Q: What is the target, and where does the binder sit?

A: The target is PurS, a subunit of bacterial phosphoribosylformylglycinamidine synthase, an enzyme of purine biosynthesis. The site covers one helix, the loop leading into it and neighbouring loops.

Q: Here is the target sequence: MTFDIIVNVALKDAILDPAGQSTAKVLRNMGYPVQDVRIGKQIKLQVTAESLNDAKEKARQMAEKLLANPVMETYDIVVRES

And here is the starting design, an 88-residue helical minibinder: SAEEEEIRRRITEEDFKGFLQSLKDLKEIHAGLIQSLVDNAGGKKDKKFLKRLKKDFIKLFDKWMSDYEKALESGSKEAMPRALIRKQ

A model of the two together, with the target as the first chain:
């Protein structure tokens, strides 16, 4: 079976986000009343797996091993059958 | 906080170097997007404003990069989390 996976990766809240800070300044200078900007990445992929639970476990392993830095970043995972 | 303590305990130079490289990549992307706005601006006033925004973006970004590079070069185990962690 084929599953669609979305991995949303962001810096942990405790870590200063210089890209977010710089982006927020630009938006404020354009006149937008932004308070805080945090920049992350969304990773979309498809996997072949035996079940939904198998797909979820594969997604978790990929995030922990490659897609996110477990010291610096947090992630959440969405999985659905294609 | 517990999250701050975990970061202090676990962070390595490799983690920090990876973070710095990701920031350099983001700087190039965002500066390029602002430059595209400059190139497509319809008037002199708008173009001047957008050029200033790009300059200010790069200046702020480079300040953060310099602070992080100094922390890395110091060799101090405490310098990396001190530079990374948001201040209240």
């Amino acid at each position: 079976m084929t599953f669609d996976i979305i991995v949303n990766v962001a810096l942990k809240d405790a870590i200063l986000d210089p890209a977010g800070q710089s982006t927020a300044k630009v938006l404020r200078n354009m006149g937008y009343p932004v308070q805080d900007v945090r920049i992350g990445k969304q990773i979309k992929l498809q996997v072949t797996a035996e079940s939904l639970n198998d797909a979820k476990e594969k997604a978790r392993q990929m995030a922990e091993k490659l897609l996110a830095n477990p010291v610096m970043e947090t992630y959440d995972i969405v999985v659905r059958e294609s | 906080s517990a999250e701050e303590e975990e970061i202090r305990r676990r962070i390595t130079e490799e983690d920090f170097k990876g973070f710095l490289q990701s920031l350099k990549d983001l700087k190039e992307i965002h500066a390029g997007l602002i430059q595209s706005l400059v190139d497509n601006a319809g008037g002199k006033k708008d173009k001047k404003f957008l050029k200033r925004l790009k300059k200010d973006f790069i200046k702020l970004f480079d300040k953060w990069m310099s602070d992080y590079e100094k922390a890395l070069e110091s060799g101090s185990k405490e310098a990396m989390p001190r530079a990374l962690i948001r201040k209240q």

How certain are the effects of editing it?

A: All structures and outcomes here are computed predictions, unverified by measurement. Each round edits the binder and is compared with the current lead, the best design so far.

Q: Would F49->M with L84->Y strengthen the binder's grip?

A: No, the predicted grip is far weaker. F49 rests against target M30, while L84 contacts target M72 and forms a backbone hydrogen bond with target L16. The variant cannot be placed reliably, so its contacts are unknown. A bulky tyrosine might disturb that backbone pairing, but either edit could be responsible.

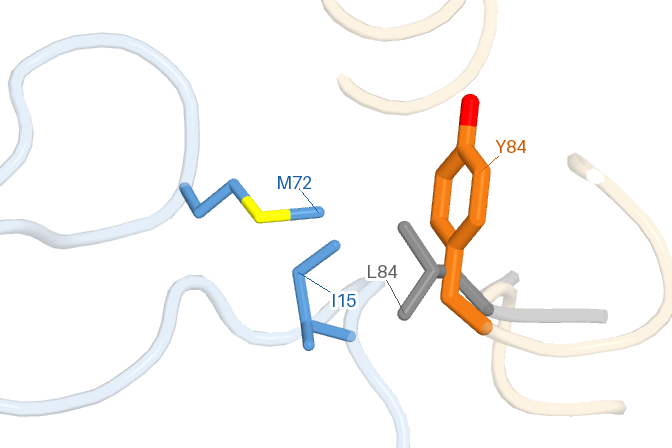
L84->Y beside target I15 and M72, with the old side chain gray, the new one orange and target residues blue. These views use one predicted model apiece and draw its polar contacts as dashes; only those that persist from model to model count as bonds in the text.

Q: Will L60->N let the binder engage the target more strongly?

A: No, about as strongly in the model, so the starting design stays. In the third helix, L60 lies against target S22 and K25, whereas asparagine only grazes K25. Binder H30 gains a hydrogen bond to target T23, which may offset the lost packing.

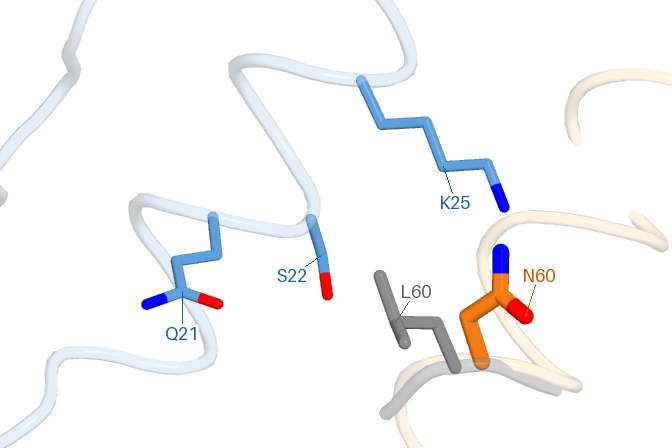
L60->N beside target Q21, S22 and K25.

Q: Does F57->L compromise binding relative to the current lead?

A: No, it is predicted to match the lead, and is not kept. Leucine retains the ring's contacts with target S22 and V26, while binder H30 and F61 gain contacts with the same helix. A smaller hydrophobic side chain seems sufficient here.

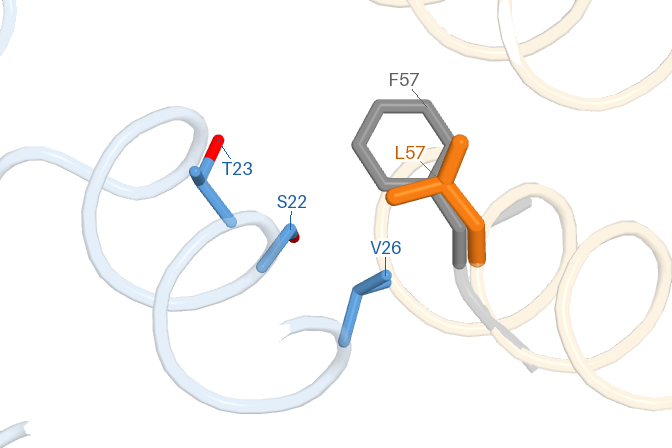
F57->L beside target S22, T23 and V26.

Q: Is binding increased, decreased or unchanged by I11->L with Y68->T?

A: Decreased, by prediction. I11 sits in a loop, just brushing target V71 and M72, and Y68 leans on target P18. The variant's placement is uncertain. Threonine may be too short to reach the proline, though this round cannot separate the edits.

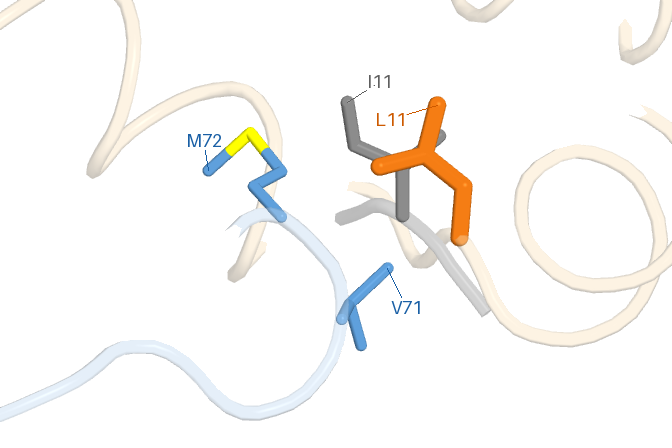
I11->L beside target V71 and M72.

Q: Would S22->R with W64->Y strengthen the grip?

A: Yes, predicted binding strengthens, and both edits carry forward. Binder S22, in the second helix, has no lasting contact, but the longer arginine hydrogen-bonds to the backbone of target I39 and forms a salt bridge with target E73. Y64 keeps tryptophan's contacts with target L16 and P18 and adds Q21. Either edit, or both, may help.

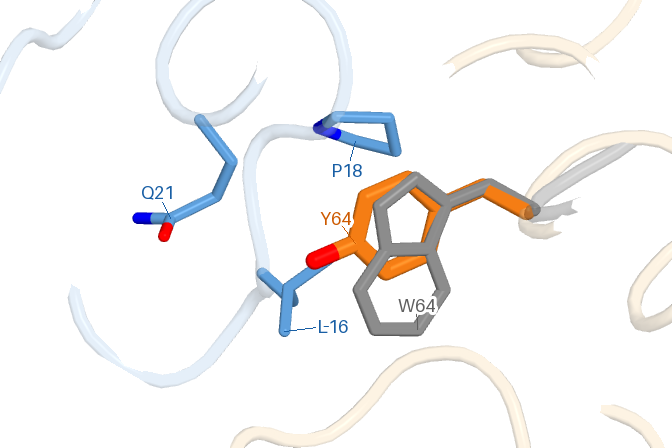
W64->Y beside target L16, P18 and Q21.

Q: Will E4->D with I7->M let the binder engage more strongly?

A: No, far less strongly, the model predicts. In the first helix, E4 skims target A14, and I7 nestles against target K12 and I15. No dependable arrangement emerges afterwards. Methionine may fit less well than branched isoleucine, or aspartate may destabilize the helix.

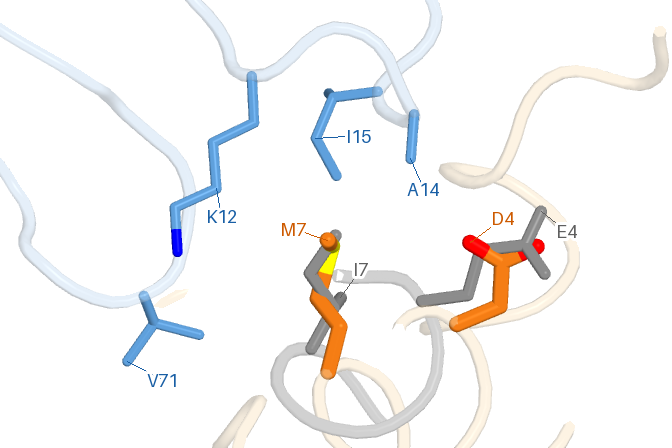
I7->M and E4->D beside target K12, A14, I15 and V71.

Q: Does E3->Q with Y64->M compromise binding?

A: Yes, predicted binding suffers. Q3 preserves glutamate's contacts, including hydrogen bonds to the backbone of target D13 and A14. M64 still meets target P18 and Q21 but loses L16. That suggests the ring is useful, although removing the charge at position 3 could also matter.

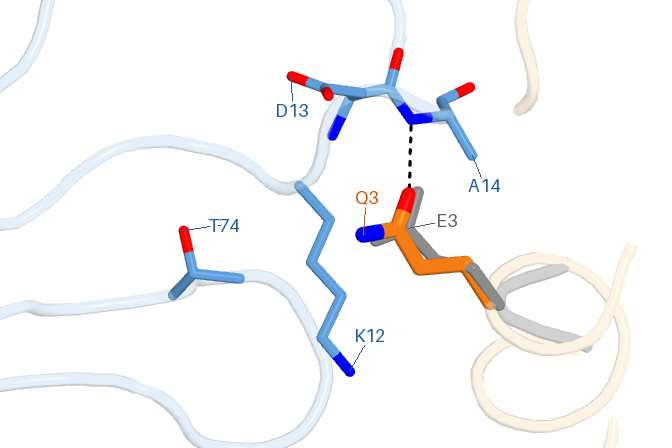
E3->Q beside target K12, D13, A14 and T74.

Q: How would you classify the effect of F57->H with Y64->V?

A: Predicted binding is greatly decreased. H57 trades packing against target S22 and V26 for a hydrogen bond to that serine. V64 keeps target P18 but loses L16 and Q21. Elsewhere, binder L26, L53 and Y68 lose contacts while F19, F49 and L60 gain some. The gains apparently cannot replace the lost nonpolar coverage.

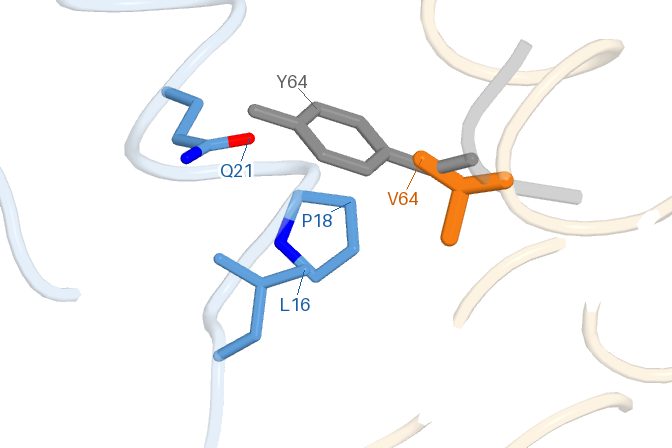
Y64->V beside target L16, P18 and Q21.

Q: Would R10->M tighten the binder's hold?

A: No, it weakens the modelled hold. Both side chains touch target V71 from the first helix, so local contacts do not explain the result. Farther away, binder F19 gains target I15, but R22 loses its salt bridge with target E73, which may contribute.

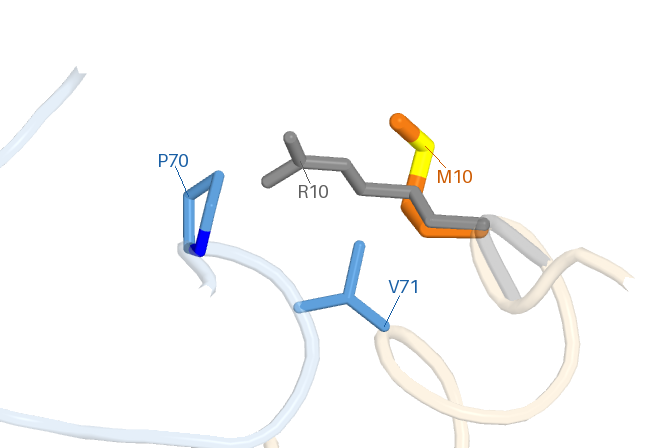
R10->M beside target P70 and V71.

Q: Will F19->I with Y68->M make the binder engage more strongly?

A: No, far less strongly, by prediction. F19 reaches from the second helix to target L11 and M72, and Y68 covers target P18. The variant has no trustworthy placement. Removing both rings plausibly leaves this hydrophobic patch poorly covered, though their separate roles are unresolved.

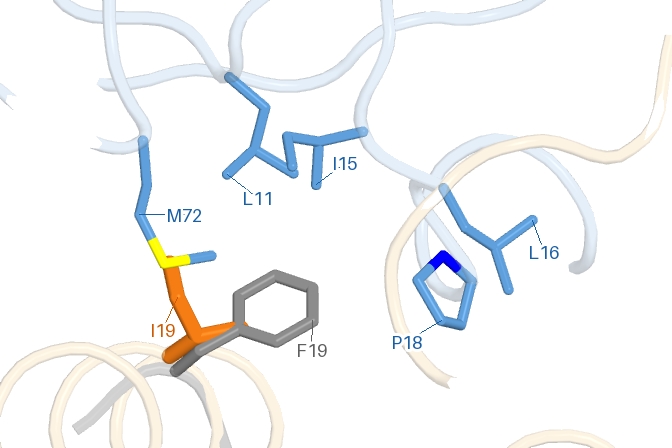
F19->I beside target L11, I15, L16, P18 and M72.

Q: Does I11->L alone compromise binding relative to the current lead?

A: No, computed binding matches the lead, which keeps I11. Leucine sits more fully against target V71 and M72, to no evident benefit. This points to Y68->T as the likelier cause of the earlier paired loss, although the lead has since changed.

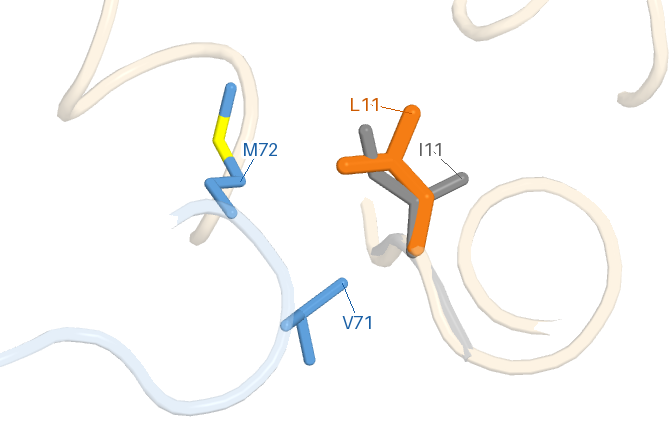
I11->L beside target V71 and M72.

Q: Is binding increased, decreased or unchanged by L23->T with M65->I?

A: Increased in the model, and both edits join the current lead. Binder T23 meets target P18 as leucine does, and neither residue at position 65 makes a persistent contact. However, binder F19 gains target I15 and P18, and R22 switches its salt bridge from target E73 to D17. The benefit may be indirect, through a shift in how the helices sit.

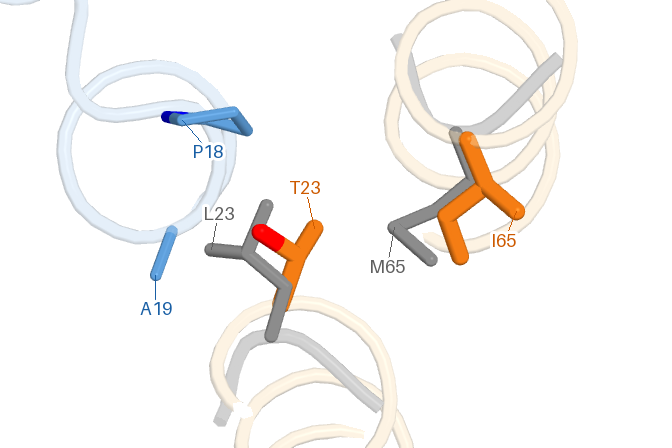
L23->T and M65->I with target P18 and A19.

Q: Would H30->L strengthen the grip?

A: Yes, it strengthens predicted binding and is kept. In the second helix, H30 grazes target T23 and I39. Leucine grazes those and A19, while binder F61 loses target P18. Such light contacts explain little, but a nonpolar side chain may be easier to bury here.

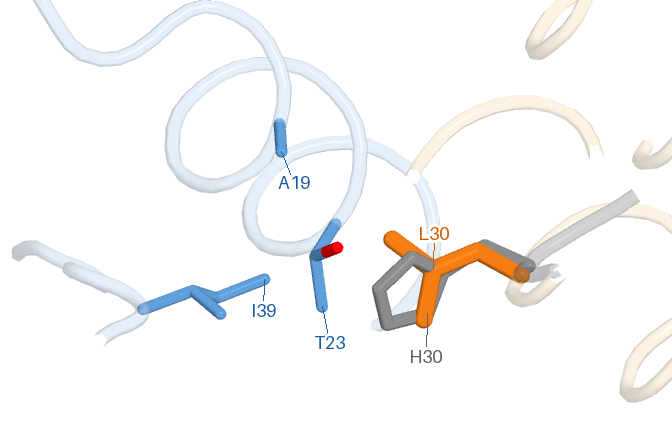
H30->L beside target A19, T23 and I39.

Q: Will F61->M let the binder engage more strongly?

A: Yes, stronger engagement is expected, and the edit carries forward. From the third helix, F61 contacts target A19 and S22. Methionine keeps both and reaches P18 too. Its flexible chain probably follows the target helix better than a rigid ring.

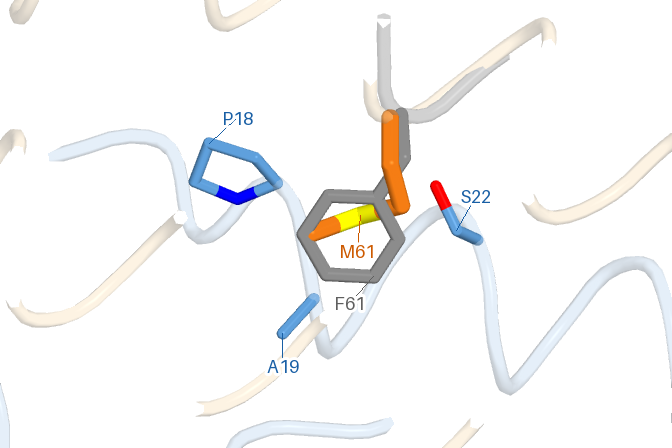
F61->M beside target P18, A19 and S22.

Q: Does F49->Y compromise binding?

A: No, it matches the current lead in the prediction, and F49 stays. Phenylalanine now only brushes target N29, whereas tyrosine hydrogen-bonds to its side chain and backbone. Binder I34 loses contact with target V26, however, and the new bonds may merely replace bonds to water.

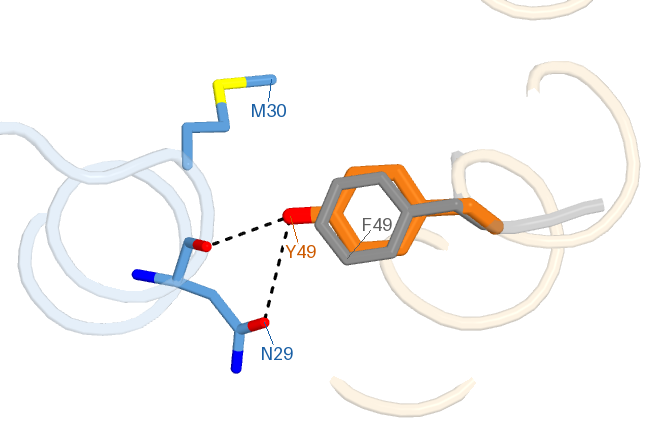
F49->Y beside target N29 and M30.

Q: How would you classify D15->L with R22->K?

A: Predicted binding is sharply decreased. D15 hydrogen-bonds to target N69 and touches V71, while R22 engages target L11, D17 and the I39 backbone. The new contacts cannot be modelled reliably. Leucine's side chain cannot hydrogen-bond, and lysine keeps the charge without arginine's broad bonding group, so either could account for the loss.

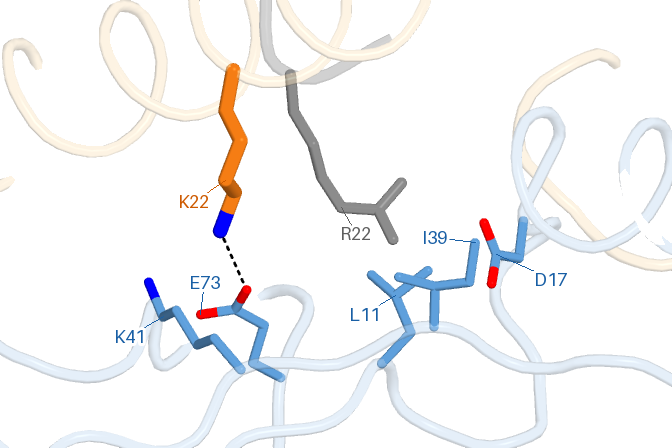
R22->K beside target L11, D17, I39, K41 and E73.

Q: Which design comes out best overall?

A: The one carrying S22->R, L23->T, H30->L, F61->M, W64->Y and M65->I. It is predicted to bind far better than the start, with a confidently modelled interface.

Its sequence is: SAEEEEIRRRITEEDFKGFLQRTKDLKEILAGLIQSLVDNAGGKKDKKFLKRLKKDFIKLMDKYISDYEKALESGSKEAMPRALIRKQ

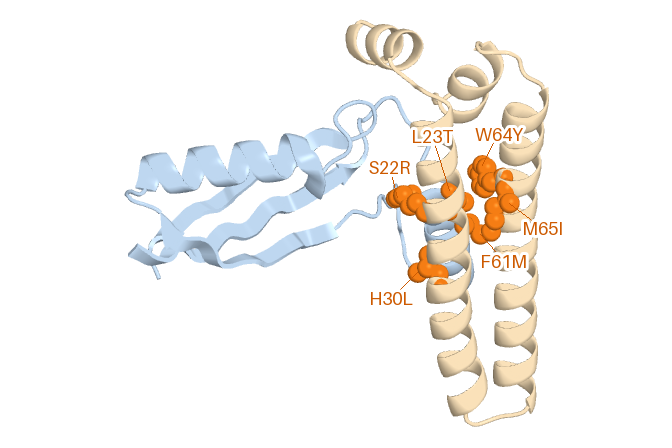
The final complex, with the target pale blue, the binder pale orange and side chains that differ from the start as orange spheres.

Q: What does this target want from a binder?

A: The predictions favor hydrophobic coverage around target P18 and A19, with aromatic rings at binder positions 19, 64 and 68, flexible methionine at 61 and leucine at 30. The evidence for the rings comes from paired edits. Position 57 accepts phenylalanine or leucine against target V26.

They also favor polar anchors around that patch: binder R22 for target D17 and the I39 backbone, and binder D15 for target N69. Binder E3, L84 and R86 hydrogen-bond to the backbone of the target loop from D13 to L16, with binder I7 packed alongside.

The predictions argue against replacing R10 with methionine, and against combinations that remove the rings at 19, 64 or 68, or disturb I7, L84 or the D15 and R22 anchors. Extra contacts at binder positions 11 and 49 bring no predicted gain.